The site on this type 1 glutamine amidotransferase from bacteria posed a problem of mixed chemistry. Small nonpolar patches of valine, leucine and proline lay among lysines, amides and a glutamate, so a binder had to cover hydrocarbon without stranding the polar groups beside it.

Target sequence: MAKTLRGLRVAVLAADGFEQVELTVPLKALRNAGAHVEVVSVHAGSLRGMNGLEPGKEVRVDRRVSAVGVQDYDALFIPGGFVSPDLLRQSDAVRELVRAFDEAGLPIGTLCHGPWVLASAGLTRGRHLTSWPGIRDDLTNAGARWEDLSVVRDGNWVSSRGPQDLTHFVPALLSLYAESEAAARARARVRARWARRAAGLAALGLAGLALRQRRAGALAWG

Starting minibinder, 63 residues: MRMTAKEMWELFTKVTGIEVFLTVFEEMHEDFDTDEELNDYLKSLYKLSDEDYNKILNEVRAY

Predicted starting complex, target first:
Amino acid sequence: MAKTLRGLRVAVLAADGFEQVELTVPLKALRNAGAHVEVVSVHAGSLRGMNGLEPGKEVRVDRRVSAVGVQDYDALFIPGGFVSPDLLRQSDAVRELVRAFDEAGLPIGTLCHGPWVLASAGLTRGRHLTSWPGIRDDLTNAGARWEDLSVVRDGNWVSSRGPQDLTHFVPALLSLYAESEAAARARARVRARWARRAAGLAALGLAGLALRQRRAGALAWG
Amino acid sequence: MRMTAKEMWELFTKVTGIEVFLTVFEEMHEDFDTDEELNDYLKSLYKLSDEDYNKILNEVRAY
Repeated sequence: MAKTLRGLRVAVLAADGFEQVELTVPLKALRNAGAHVEVVSVHAGSLRGMNGLEPGKEVRVDRRVSAVGVQDYDALFIPGGFVSPDLLRQSDAVRELVRAFDEAGLPIGTLCHGPWVLASAGLTRGRHLTSWPGIRDDLTNAGARWEDLSVVRDGNWVSSRGPQDLTHFVPALLSLYAESEAAARARARVRARWARRAAGLAALGLAGLALRQRRAGALAWG
Repeated sequence: MRMTAKEMWELFTKVTGIEVFLTVFEEMHEDFDTDEELNDYLKSLYKLSDEDYNKILNEVRAY
């Protein structure tokens, strides 16, 4: 519908073994809303998705986690699958990046096993969230308040339980991002770029008018 | 032959009564190459009964 996320820069943090629709569906929804979305991972190339226990489609990696910082993005999304978050949470670079997003107050969406990454980064103590039910105990032992709801929003975080909740998760993710100060800043960046373009076009038009006036004067004397 | 995303969504809703936003369903539909693959995934995802699964499957195969 509206381009509510115009100019917003989103990092999708994933590794091999992501649940296919948990990455591809939110990624497309974010792009349709106007966001610039990059897939960030621990390696270059492509990531293999899964449909439950079956191999799924691949997605291209845009950037390595070692090559980016929080200043490159406005928002973070961590899809699930039981393998991808487990690989991600082992990486010090991933933990540092995720901590930086949260310290900056930037919006973070996640679902399914994605919250494992938040737990391993040490961010879940005192936070409200949901997840794949099978990791509930991991999260409560890491100090989180786990809730059995299709969507849980806690400040800059929004979470869901799994791909069955995508119909509720996707709108909640878009709302979290659109309501953020980061989205307001992204819109301001777009407006500033258009203002510079308009000023440049006006200057070009004035130069063209001045050239025509010089030509008209020459013709009048010649 | 493949149903459009909207046709498949209408069939799914009619057979199962499960409400999924059309935009979400469209994106899932794009993510699979065949309607049979999508129906298999939906069975697992929404824990469809064998009856509902087979009703959808029969329509997909007859399309």

All structures were models, and every effect on binding was predicted from them rather than measured. Each mutant was made from and compared with the parent, meaning the best design up to that point.

With methionine in place of Ser44, in the binder's third helix, binding was predicted to stay about the same. Serine had no consistent partner, whereas methionine reached target Gly52. That contact apparently added little, and the starting design remained the parent.

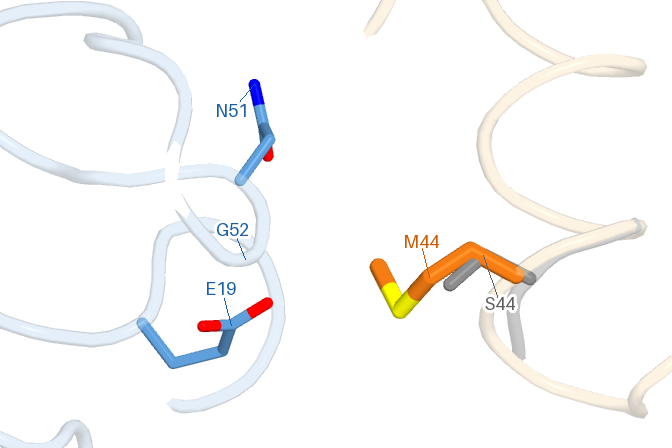
Methionine (orange) in place of binder Ser44 (gray), with target Glu19, Asn51 and Gly52 (blue). In every panel, a dashed line is a polar contact in that particular model; a bond that most other predictions lack is treated as absent in the text.

The mutant with aspartate in place of Glu30, in the second helix, was expected to bind about as well as the parent. Glutamate formed a salt bridge with target Lys28, which the shorter aspartate only grazed. This suggested that the bridge contributed little. Glu30 was retained.

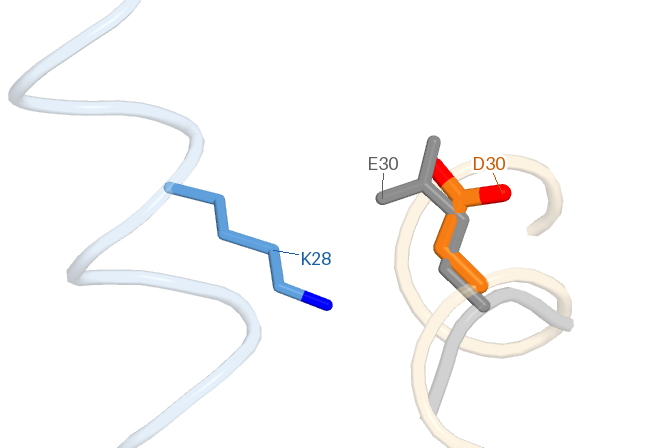
Aspartate in place of binder Glu30, with target Lys28.

For methionine in place of Leu45, in the third helix, predicted binding improved relative to the parent. Both side chains rested against target Pro163 and Gln164, so no new partner explained the gain. Unbranched, flexible methionine may have followed that surface more closely. The mutation was carried forward.

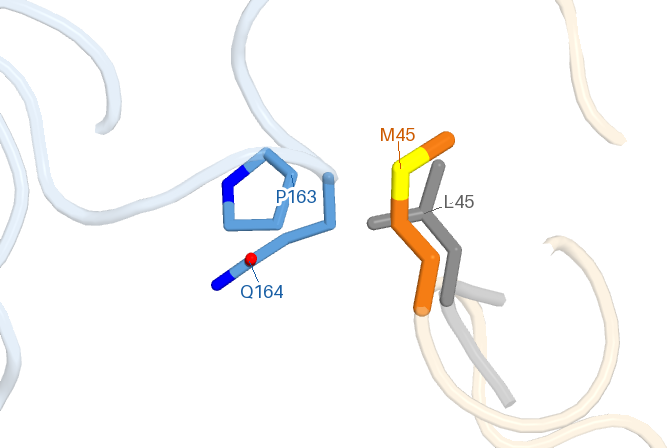
Methionine in place of binder Leu45, with target Pro163 and Gln164.

When glutamine was put in place of Tyr41, in the third helix, binding was predicted to weaken greatly. Tyrosine had hydrogen-bonded to target Glu19 and lain against Glu19, Val21 and Asn51, but the mutant could not be placed reliably on the target. Glutamine can also donate hydrogen bonds, yet it probably lacked the ring's reach and broad face. Tyr41 stayed.

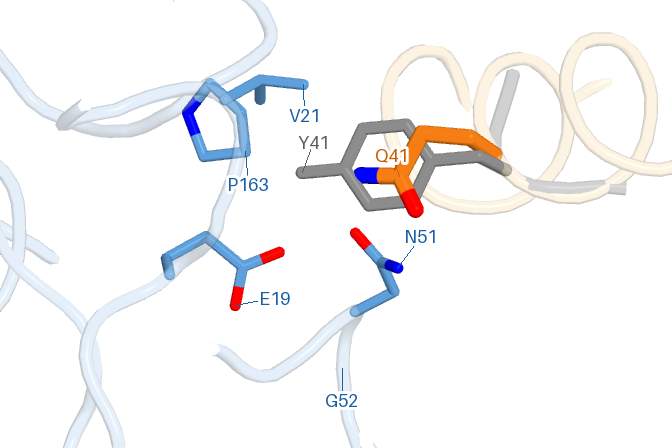
Glutamine in place of binder Tyr41, overlaid on the parent's pose, with target Glu19, Val21 and Asn51.

The mutant with histidine in place of Met45 was expected to bind far less tightly than the parent. Methionine had covered target Pro163 and Gln164, while histidine left the binding geometry uncertain. A rigid, polar ring seemed poorly suited to a spot that accepted both leucine and methionine, and the mutation was dropped.

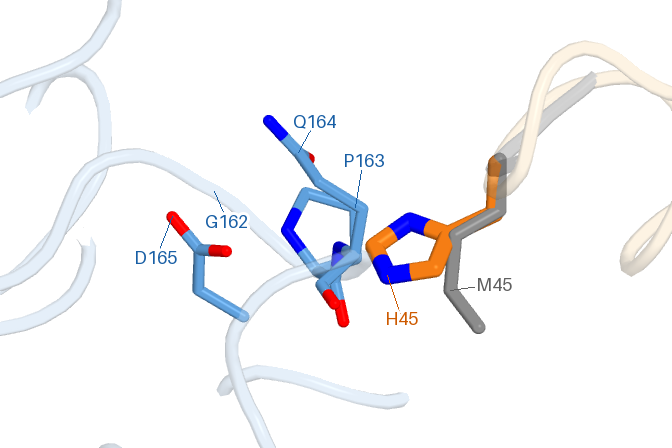
Histidine in place of binder Met45, overlaid on the parent's pose, with target Gly162, Pro163, Gln164 and Asp165.

For aspartate in place of Phe32, in the loop after the second helix, predicted binding deteriorated. The phenyl ring had leaned on target Val21 and Asn51, and no dependable complex emerged without it. A small carboxylate, costly to strip of water, presumably could not supply the same cover. The parent was kept.

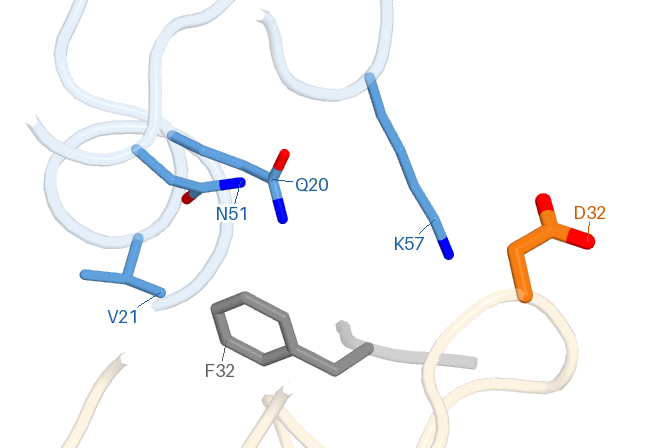
Aspartate in place of binder Phe32, overlaid on the parent's pose, with target Gln20, Val21, Asn51 and Lys57.

With phenylalanine in place of Val24, in the second helix, the hold on the target was predicted to weaken. Valine had nestled against target Leu166 and Thr167, whereas the mutant's position was unresolved. Both residues are nonpolar, so the ring's bulk was the likelier difficulty. Val24 was retained.

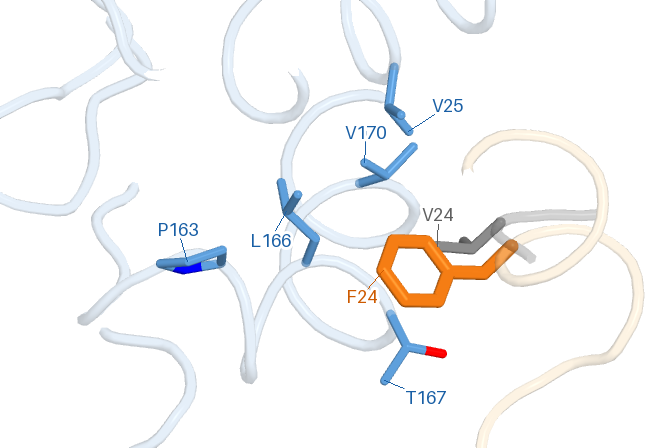
Phenylalanine in place of binder Val24, with target Val25, Pro163, Leu166, Thr167 and Val170.

The mutant with isoleucine in place of Tyr46, in the third helix, was expected to bind much more weakly than the parent. Tyrosine had lain against target Gln164, and the mutant gave no trustworthy arrangement. A flat ring can cover a glutamine side chain in a way that compact, branched isoleucine perhaps could not. The mutation was set aside.

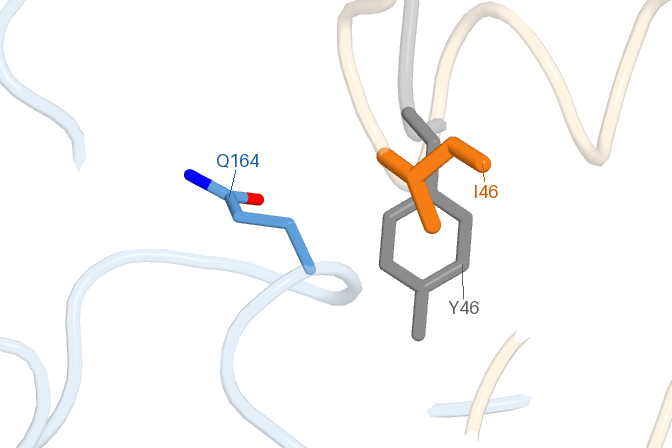
Isoleucine in place of binder Tyr46, with target Gln164.

For leucine in place of the binder's own Glu19, a loop residue, computed binding declined. The glutamate had only brushed target Thr167, yet the mutant had no well-defined placement. The contacts did not explain this loss, and the parent stood.

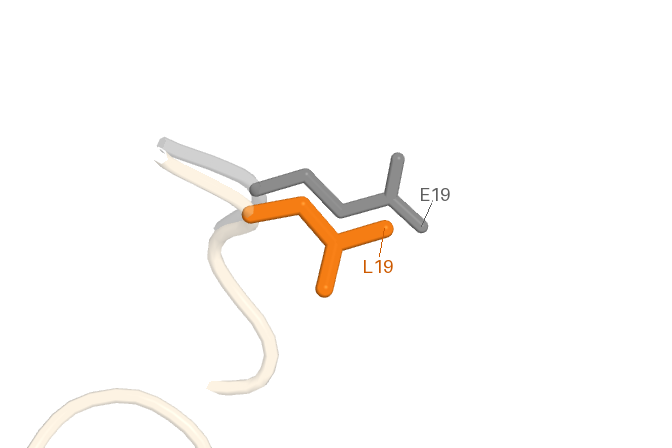
Leucine in place of binder Glu19, with no target residue near enough to be drawn.

When leucine was put in place of Asp31, in the second helix, binding was predicted to weaken sharply. Aspartate had fitted against target Gln20 and Thr24, hydrogen-bonded to both and formed a salt bridge with Lys28, while backbone hydrogen bonds linked it to Gln20 and Lys57. The mutant's pose was doubtful, plausibly because a hydrocarbon side chain could neither accept hydrogen bonds nor pair with a charge. Asp31 stayed.

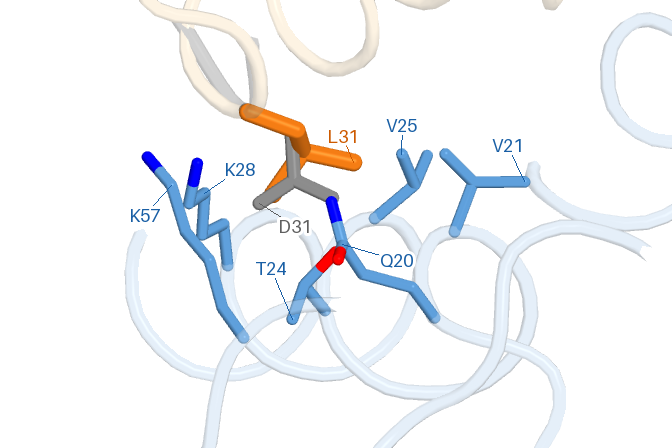
Leucine in place of binder Asp31, overlaid on the parent's pose, with target Gln20, Thr24, Lys28 and Lys57.

The mutant with phenylalanine in place of Tyr41 was expected to bind far less tightly than the parent. It kept the ring that had covered target Val21 and Asn51 and lacked only the hydroxyl bonded to target Glu19, yet it could not be positioned with confidence. Together with the glutamine result, this implied a need for both ring and hydroxyl. Tyrosine was retained.

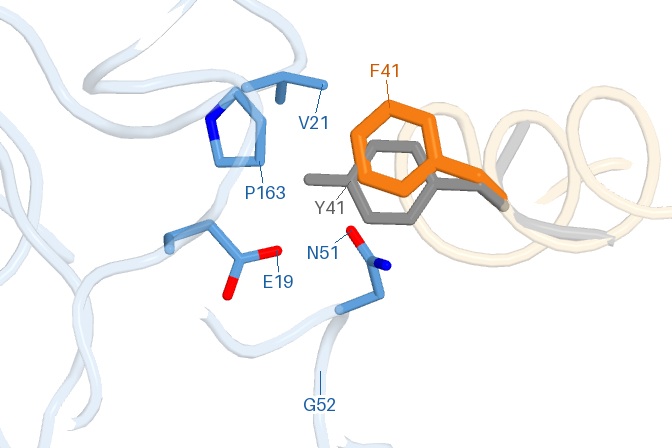
Phenylalanine in place of binder Tyr41, overlaid on the parent's pose, with target Glu19, Val21 and Asn51.

For alanine in place of Tyr46, predicted binding deteriorated greatly. No reliable complex was obtained, and a methyl group was unlikely to reproduce tyrosine's contact with target Gln164. Since isoleucine had also fared badly, nonpolar bulk alone seemed insufficient, although the roles of ring and hydroxyl were not separated. The parent was unchanged.

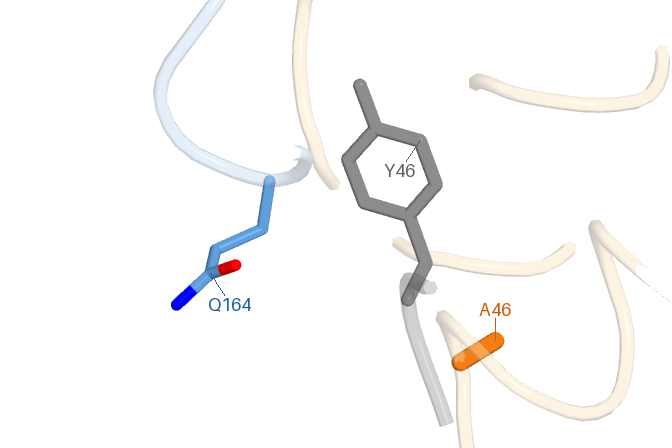
Alanine in place of binder Tyr46, with target Gln164.

With leucine in place of Phe32, binding was predicted to become much weaker. Leucine preserved the nonpolar character that had faced target Val21 and Asn51, but the mutant found no convincing pose. The ring's size or flatness apparently mattered beyond its hydrophobicity, and the mutation was discarded.

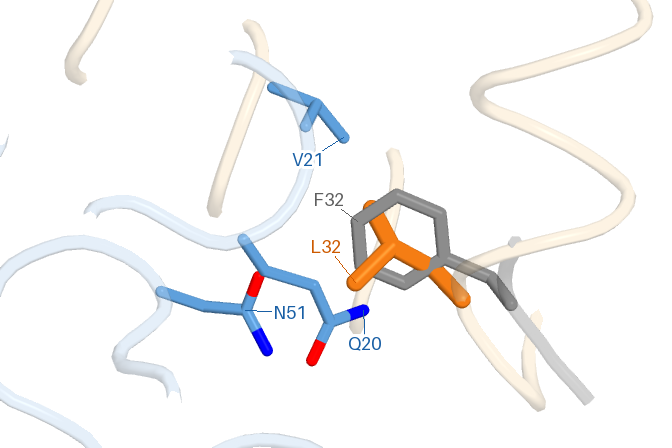
Leucine in place of binder Phe32, with target Gln20, Val21 and Asn51.

The mutant with threonine in place of Phe32 was expected to bind far more loosely than the parent. Its placement was uncertain, and short, branched threonine probably could not span target Val21 and Asn51 as the ring had. Every replacement pointed toward an aromatic residue here, though the contacts did not explain why aspartate cost the least. Phe32 stayed.

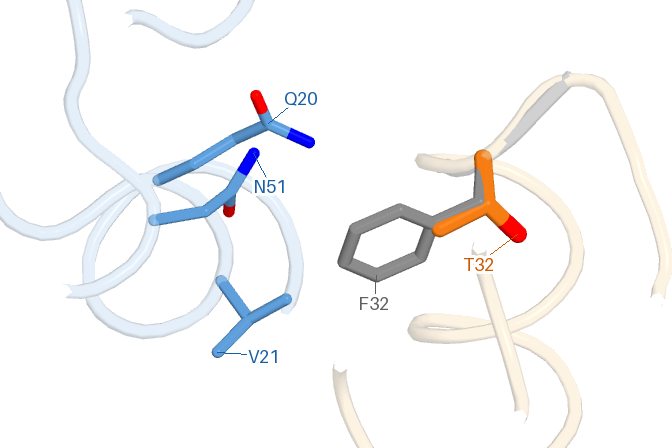
Threonine in place of binder Phe32, overlaid on the parent's pose, with target Gln20, Val21 and Asn51.

For methionine in place of Ser44, now in a parent carrying Met45, predicted binding improved. Serine again lacked a lasting contact, but this time methionine lay against target Asn51 as well as Gly52. The same mutation had been neutral beside binder Leu45, so the neighbouring methionine may have let it settle more fully onto the target. This mutant became the parent.

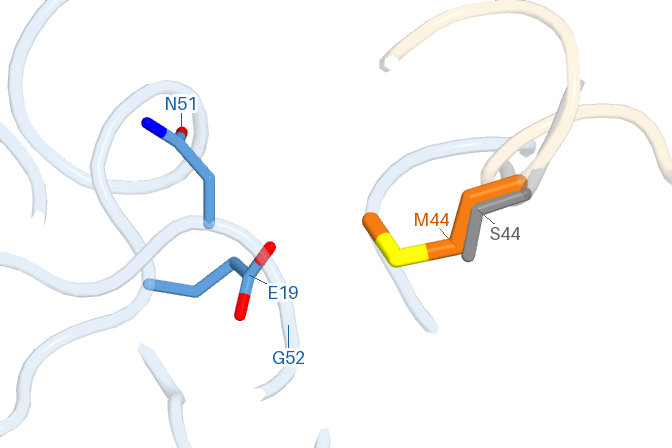
Methionine in place of binder Ser44, with target Glu19, Asn51 and Gly52.

When tyrosine was put in place of Glu27, in the second helix, binding was predicted to strengthen greatly. Glutamate had rested on target Val25, Lys28 and Ala29. Tyrosine kept those contacts and added a hydrogen bond to target Asn32 and a backbone hydrogen bond with Lys28. Nearby, binder Val24 regained a contact with target Val170 seen in the starting design. The ring probably suited this largely hydrocarbon surface better than a carboxylate, while still offering a polar tip. The mutation was carried forward.

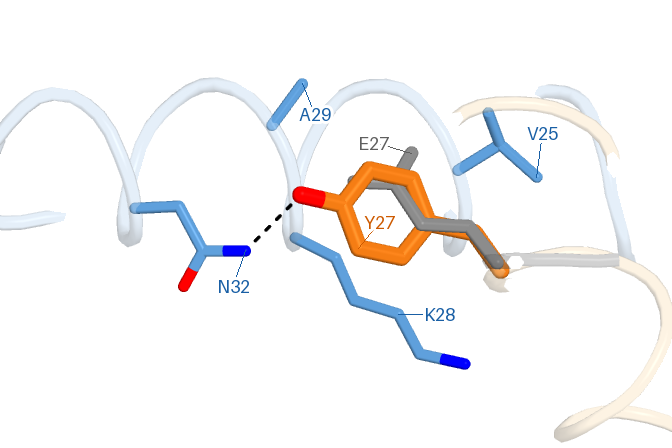
Tyrosine in place of binder Glu27, with target Val25, Lys28, Ala29 and Asn32.

The mutant with leucine in place of Met44 was expected to bind about as well as the parent. Leucine only skimmed target Asn51 and Gly52, where methionine had sat closely, so a snug fit there seemed dispensable in this background. Met44 was kept.

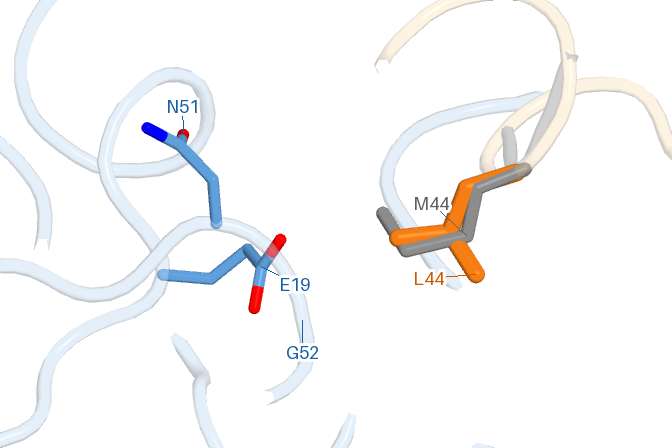
Leucine in place of binder Met44, with target Glu19, Asn51 and Gly52.

The best design overall carried tyrosine in place of Glu27 and methionine in place of both Ser44 and Leu45. Its interface was modelled with confidence, and its predicted binding was far better than that of the starting design.

Final sequence: MRMTAKEMWELFTKVTGIEVFLTVFEYMHEDFDTDEELNDYLKMMYKLSDEDYNKILNEVRAY

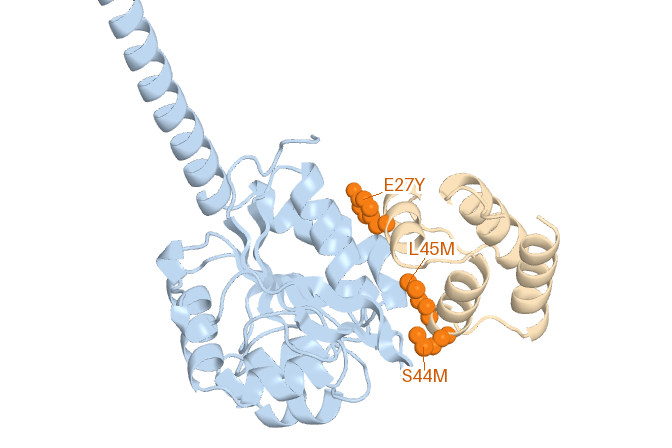
The final complex, with the target pale blue, the binder pale orange and the changed side chains Tyr27, Met44 and Met45 as orange spheres.

The predictions favored a binder that set aromatic side chains around a polar anchor. That anchor was Asp31, facing target Gln20, Thr24, Lys28 and Lys57. Binder Tyr27 and Tyr41 each combined nonpolar cover with a hydrogen bond, to target Asn32 and Glu19 respectively. Binder Phe32 was preferred over target Val21 and Asn51, and Tyr46 against target Gln164. Elsewhere the models favored compact valine at binder position 24, flexible methionine at 45 and, alongside it, methionine or leucine at 44, while either acid served at 30. Binder Phe21, Met28 and Asp33 also touched the target but were not varied. The changes predicted to be worth avoiding were non-aromatic residues at binder positions 32, 41 and 46, loss of the Tyr41 hydroxyl, a bulky ring at 24, a polar ring at 45, and leucine in place of the acids at 19 and 31.